User: How does a nanobody grip a site where a strand lies beside helices, mixing backbone groups, greasy side chains and charges? The target is a RelE family toxin of a type II toxin-antitoxin system from Hyphomicrobiales.

Target sequence: MKVRITVEATYGDGLKALPPDRKKAANRAILKFAEEPGLPSLRFRPLRGQPNFYIINPTKGDRIILRMDGPDLYAVVDVGPHDNVYRRWDR

Starting nanobody: AVQLQASGGGFVQPGGSLRLSCAASGFDIDYYAIGWFRQAPGKEREFVSAIFILAGVTYYADSVKGRFTISRDNSKNTVYLQMNSLRAEDTATYYCAASRYYGMTSLSDVAYWGQGTQVTVSS

Structure prediction before any mutation:
Amino acid sequence: MKVRITVEATYGDGLKALPPDRKKAANRAILKFAEEPGLPSLRFRPLRGQPNFYIINPTKGDRIILRMDGPDLYAVVDVGPHDNVYRRWDR
Amino acid sequence: AVQLQASGGGFVQPGGSLRLSCAASGFDIDYYAIGWFRQAPGKEREFVSAIFILAGVTYYADSVKGRFTISRDNSKNTVYLQMNSLRAEDTATYYCAASRYYGMTSLSDVAYWGQGTQVTVSS
């Protein structure tokens, strides 16, 4: 396992608003990230203006927000359509 | 206190089926992976299957894919492992395990262990 992942209740809240196919895609992306964070399809990158926060793309239209809590340790803290996620996390 | 109570082991002939149960208490299981490891005599404990409860995401060791199915009971804090097409190689003590990590696959990931239940597949 390349990195370890924990999940916060705020991710669960974001999932509730997604249809089942996009929930599955989001959860699959977390598994892919844990095994291979550098996968190009994930587009793992820093969240602009937010130290220690990162983004991956489970689908073209959705975003997952990660918080780095230590070396090789990330918490999943949010998921949703990119406009909603960028609005919540601002800039 | 955290408890993982495993049950459902027994004797079965090759090709047979068993269902293991793991009743969890003392923690909010939604934010945990719950699953199963097994240990045959003289071997190291190895990963079998897990489900991350909140997401309903399941995963399996290659050796059991297509034969074992992990699931949960929404009305209880119980995880099941349905074991079909059992083979002699599946003989082991099966341990329920819980991890804070989404992808529980190694022993170092485990936060809580249950007591074992014996599965014996006898030709």

Expert: It must make up for the water it displaces by fitting nonpolar surfaces closely and giving buried polar groups partners. Every structure and outcome here is a prediction, and none rests on a binding measurement. Numbering runs sequentially along each chain, without an antibody scheme.

The site spans the target's strand R4 to E8 and helical residues including A9, L15, N27, I30 and L31. Each candidate mutates the template, the best nanobody so far, and is compared with it.

User: What do A55→H in CDR2 and Y101→L in CDR3 do?

Expert: Predicted affinity falls. In the template, A55 rests against target N27, and Y101 against target R4 and T6. The candidate has no reliable pose, so either the bulkier, polar histidine or the change at 101 could be responsible.

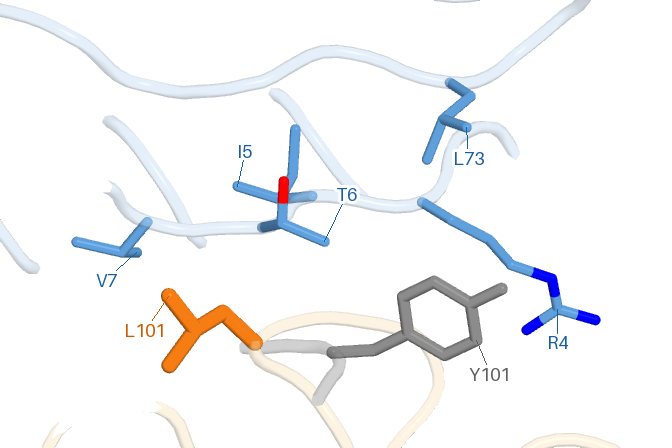
Y101→L laid onto the template's pose near target R4 and T6, with the old side chain gray, the new one orange and target residues blue. Each close-up shows one of several predicted models, with close polar atoms joined by dashes; some don't hold up in repeat predictions, and the text doesn't count them.

User: And V57→S in CDR2 with D109→E in CDR3?

Expert: The pair lowers predicted affinity. V57 touches target L31, while D109 forms a salt bridge with target R4. Serine gives up nonpolar surface and glutamate holds its charge farther out, but the binder's placement is too uncertain to show which matters.

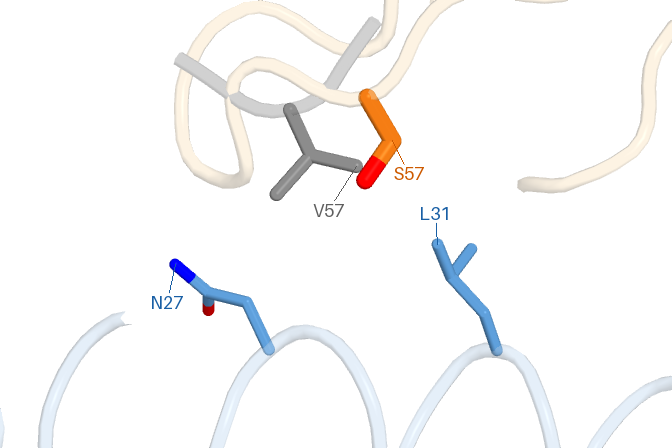
V57→S beside target N27 and L31.

User: What about F52→I in CDR2 with Y102→E in CDR3?

Expert: Predicted affinity drops. F52 meets target V7. Y102 pairs its backbone with target I5, contacts target I5, V7, I30 and L31, and hydrogen-bonds to the backbone of target N27. No dependable complex emerges, and a charge in that greasy patch is one plausible cause.

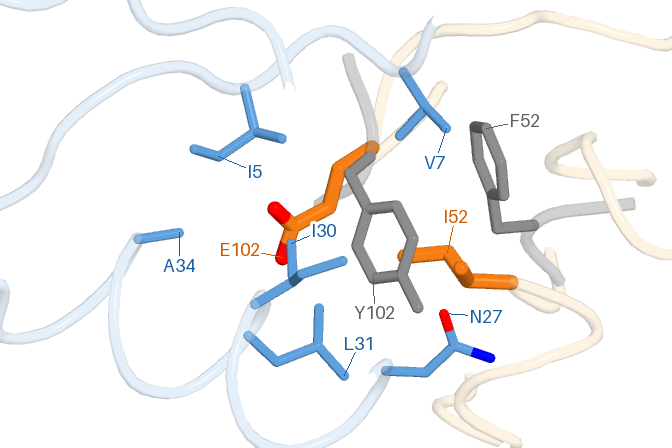
Y102→E and F52→I around target I5, V7 and L31.

User: How do V57→A and Y101→Q fare?

Expert: They reduce predicted affinity. Alanine has less reach toward target L31, and glutamine offers no ring to target R4 and T6. Both explanations are inferences, as the new contacts are unresolved.

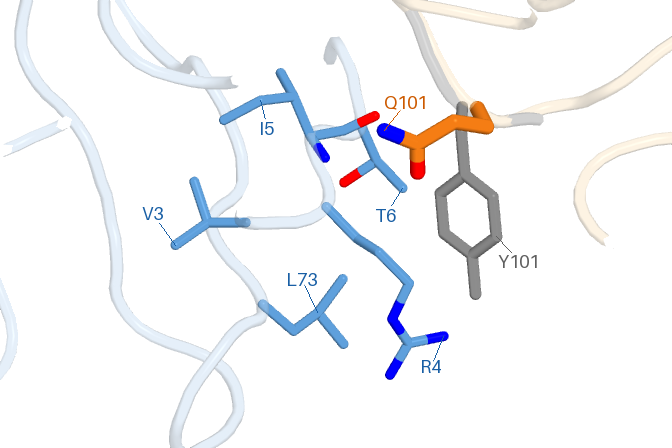
Y101→Q near target R4 and T6.

User: Suppose CDR3 takes Y102→G and G103→M?

Expert: Predicted affinity falls, with no settled pose. Glycine removes the side chain lying across target I5, V7, I30 and L31. G103 has no lasting contact, though replacing it could alter the loop's shape.

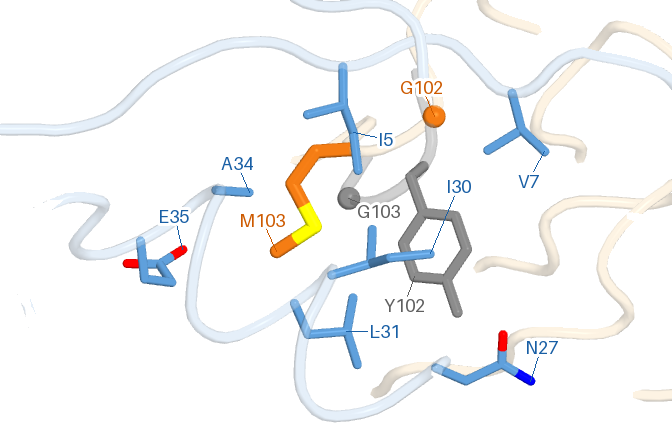
Y102→G and G103→M near target I5, I30 and L31.

User: What happens with D30→F and Y31→G in CDR1?

Expert: There is a fall in predicted affinity. D30 makes no steady contact, whereas Y31 covers target V7, E8 and A9. Losing that cover may be the cost, although the candidate cannot be placed reliably.

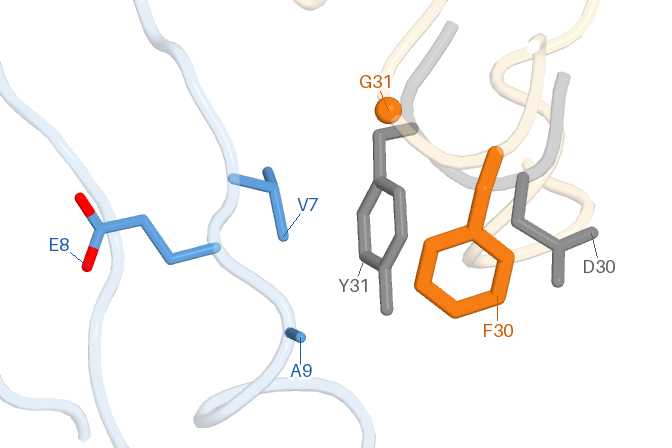
Y31→G and D30→F by target V7, E8 and A9.

User: And Y101→E alone?

Expert: Predicted affinity goes down. Glutamate could in principle pair with target R4, but no trustworthy pose supports that here. In this template, the charge apparently fails to make up for the ring lying against target R4 and T6.

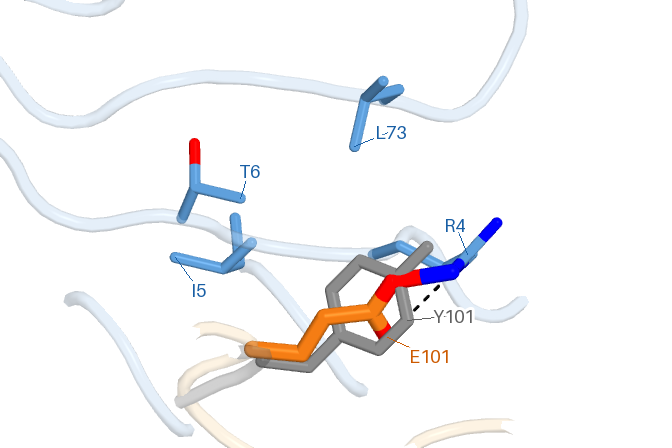
Y101→E beside target R4 and T6.

User: What of Y31→M with G103→W?

Expert: Predicted affinity declines. Flexible methionine replaces the ring over target V7, E8 and A9, and tryptophan adds bulk where glycine has no stable contact. With the pose uncertain, neither can be singled out.

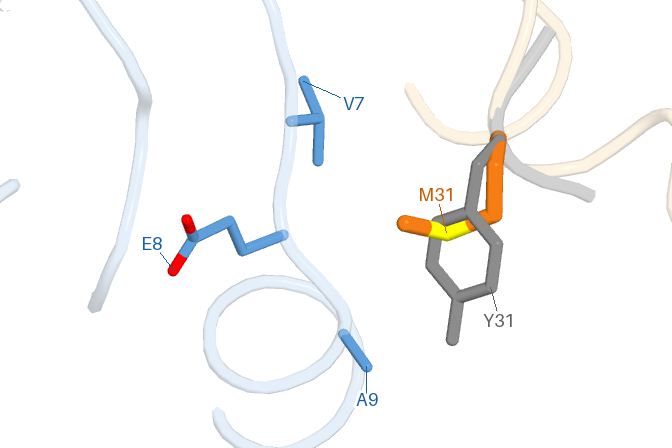
Y31→M next to target V7, E8 and A9.

User: How does L54→H in CDR2 do?

Expert: It lowers predicted affinity. L54 only grazes target V7 and G12, and the histidine variant has no clear placement, so the contacts explain little. The position may prefer an aliphatic side chain.

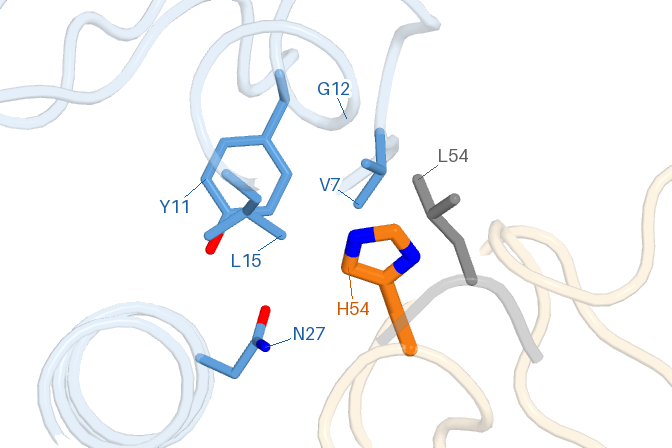
L54→H near target V7, G12 and L15.

User: What about Y31→F with S108→D in CDR3?

Expert: Predicted affinity holds about level, so the template stays. F31 loses target V7 but keeps target E8 and A9, and the hydroxyl may be dispensable. S108 just brushes target R4, and D108 makes no lasting contact.

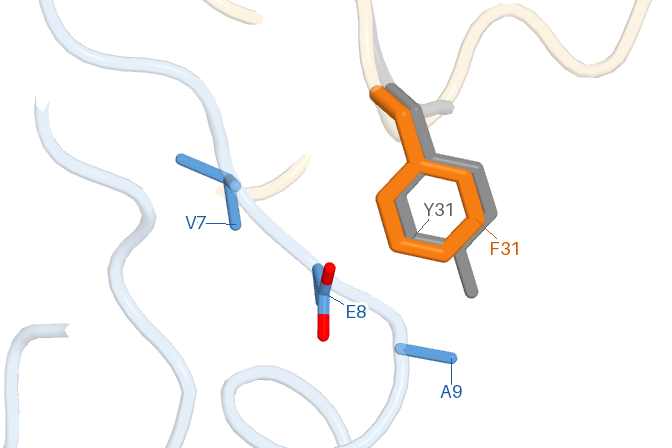
Y31→F against target V7, E8 and A9.

User: What does D109→S do?

Expert: Predicted affinity falls. Neutral serine cannot keep aspartate's salt bridge with target R4. That loss is the likely cause, though the candidate's own contacts remain uncertain.

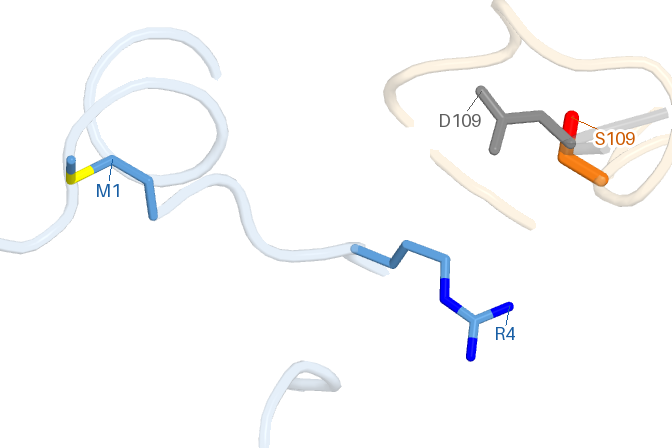
D109→S near target M1 and R4.

User: And A55→L?

Expert: Predicted affinity rises sharply, and this candidate becomes the template. Leucine keeps alanine's contact with target N27 and extends to target I30, while the binder's Y102 gains target A34. The larger nonpolar side chain probably fills space against the helix that alanine leaves empty.

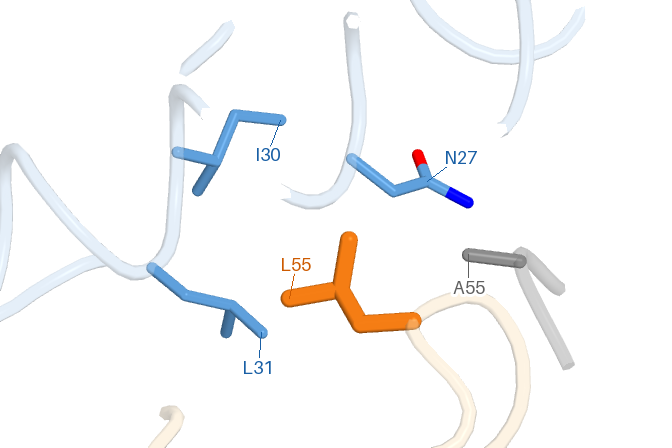
A55→L beside target N27, I30 and L31.

User: How does Y101→D fare?

Expert: Predicted affinity falls steeply. In this template Y101 lies against target R4, T6 and L73, and with aspartate no reliable pose remains. The short acid may give up that packing without reaching a good position beside the arginine.

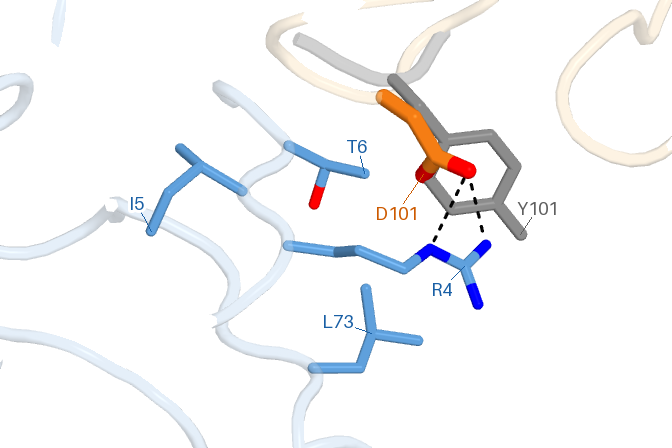
Y101→D near target R4, T6 and L73.

User: What about Y101→E with Y102→L?

Expert: Together they raise predicted affinity, and both join L55 in the template. E101 gives up target T6 and L73 but stays against target R4 and forms a salt bridge with it. L102 keeps the backbone hydrogen bond to target I5 and the packing against target I5 and L31, losing target A34.

Y101→E alone lowers predicted affinity in the starting nanobody, so context seems to matter. L55 or L102 may help seat the glutamate, or L102 may supply the gain itself.

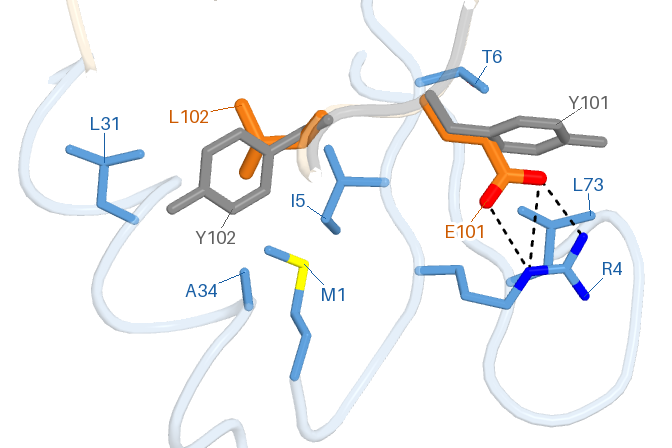
Y102→L and Y101→E around target R4, I5 and L31.

User: And E101→M with L102→I?

Expert: Predicted affinity is essentially unchanged, and the template stays. M101 trades the salt bridge for packing against target R4, T6 and L73. I102 retains the backbone bond and contact with target I5 but loses target L31. The gains and losses may cancel.

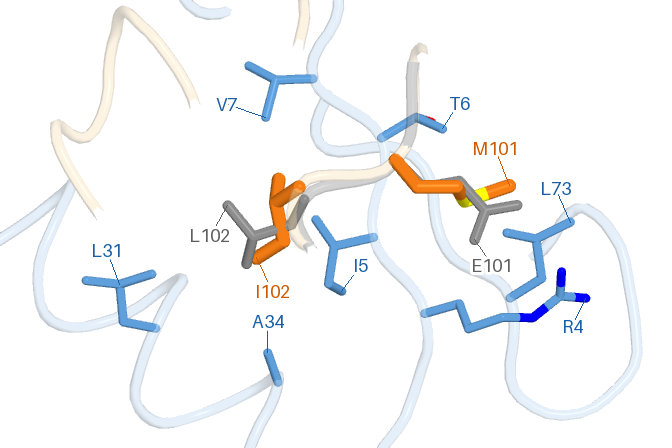
L102→I and E101→M near target R4, I5, T6 and L73.

User: What happens with Y31→F and L102→I?

Expert: Predicted affinity stays about where it is, so neither is carried forward. F31 covers target V7, E8, A9 and G12 just as tyrosine does in this template, again suggesting that the ring matters more than the hydroxyl. I102 once more holds target I5 and lets go of target L31.

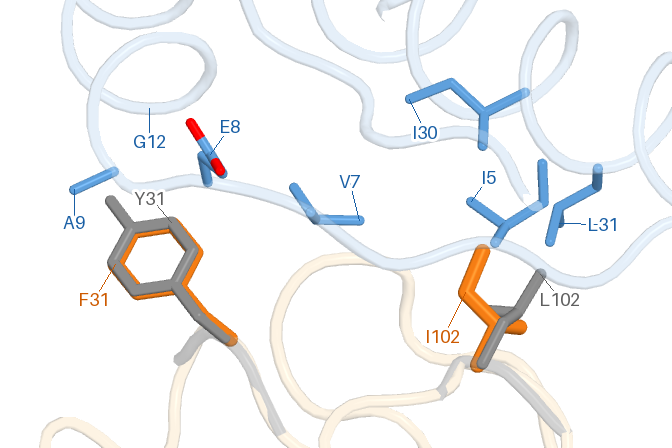
Y31→F and L102→I by target I5, V7, E8 and A9.

User: What does F52→L do?

Expert: It brings a large fall in predicted affinity. Phenylalanine rests on target V7, while leucine finds no lasting contact. The binder's Y31 also loses target V7, and its L102 shifts from target L31 to V7. The ring therefore seems to support the packing of its neighbours too.

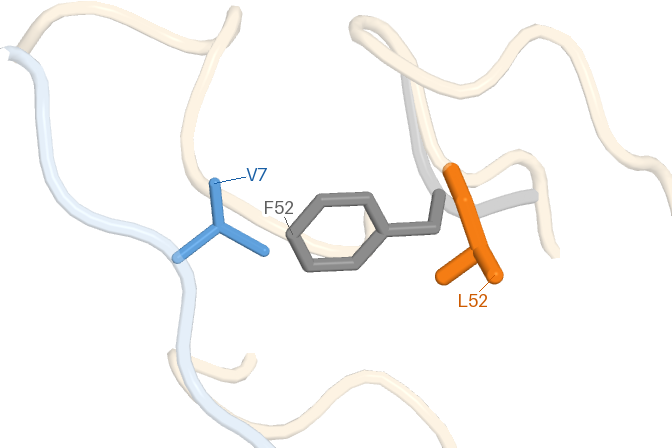
F52→L beside target V7.

User: How about Y31→K with L102→G?

Expert: Predicted affinity falls a long way, and the nanobody adopts a different pose. Instead of covering target V7, E8, A9 and G12, residue 31 forms a salt bridge with target E35. G102 loses the hold on target I5 and L31, and makes a backbone hydrogen bond to target N27. These polar links apparently cannot replace the nonpolar packing and strand pairing.

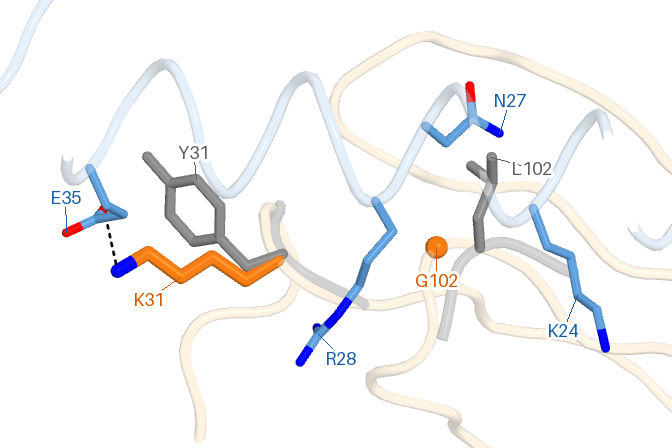
Y31→K and L102→G, with the template laid onto the new pose, near target N27 and E35.

User: And L54→I with G103→K?

Expert: Predicted affinity rises, and both enter the template. L54 touches target Y11 and L15, whereas I54 keeps L15 and adds a backbone hydrogen bond to target N27. Like glycine, K103 has no steady contact, and E101 loses its packing against target R4 while keeping the salt bridge. The new hydrogen bond may help, or lysine may act through the shape of CDR3; the two effects cannot be separated.

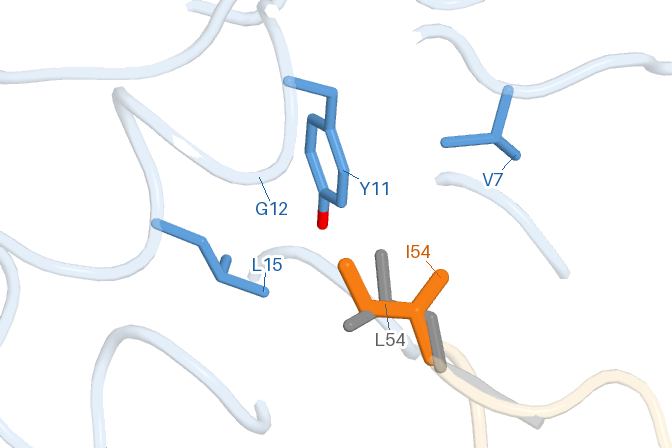
L54→I near target Y11 and L15.

User: Which candidate ranks highest overall?

Expert: The one carrying L54→I, A55→L, Y101→E, Y102→L and G103→K. Its predicted affinity is far above that of the start, and its interface is modelled with confidence.

Final nanobody: AVQLQASGGGFVQPGGSLRLSCAASGFDIDYYAIGWFRQAPGKEREFVSAIFIILGVTYYADSVKGRFTISRDNSKNTVYLQMNSLRAEDTATYYCAASRELKMTSLSDVAYWGQGTQVTVSS

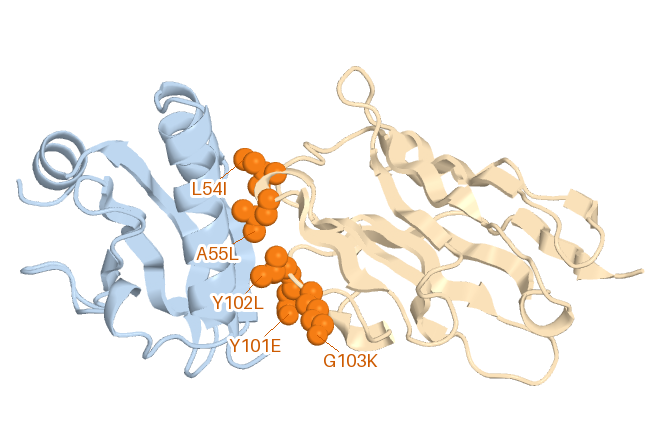
The whole final complex, with the target pale blue, the binder pale orange and side chains that differ from the start as orange spheres.

User: What does this target want from a binder?

Expert: The predictions favor a nonpolar core with polar links along the strand. Aromatic rings suit binder positions 31 and 52, around target V7. Aliphatic side chains suit 54, 55 and 57, against target L15, I30 and L31 respectively, with leucine at 55 giving the clearest single gain.

In CDR3, they favor a hydrophobic residue such as leucine or isoleucine at 102, its backbone paired with target I5, while R100 hydrogen-bonds to the backbone of target V7. Target R4 takes an acidic partner, D109 at the start and E101 in the final design, though methionine packing at 101 appears comparable alongside I102.

The predictions disfavor leucine at 52, histidine at 54, aspartate at 101 and, in the starting nanobody, serine at 109. With less certainty, because the mutations come in pairs, they also argue against losing the ring at 31, shrinking 57, or placing glycine or glutamate at 102.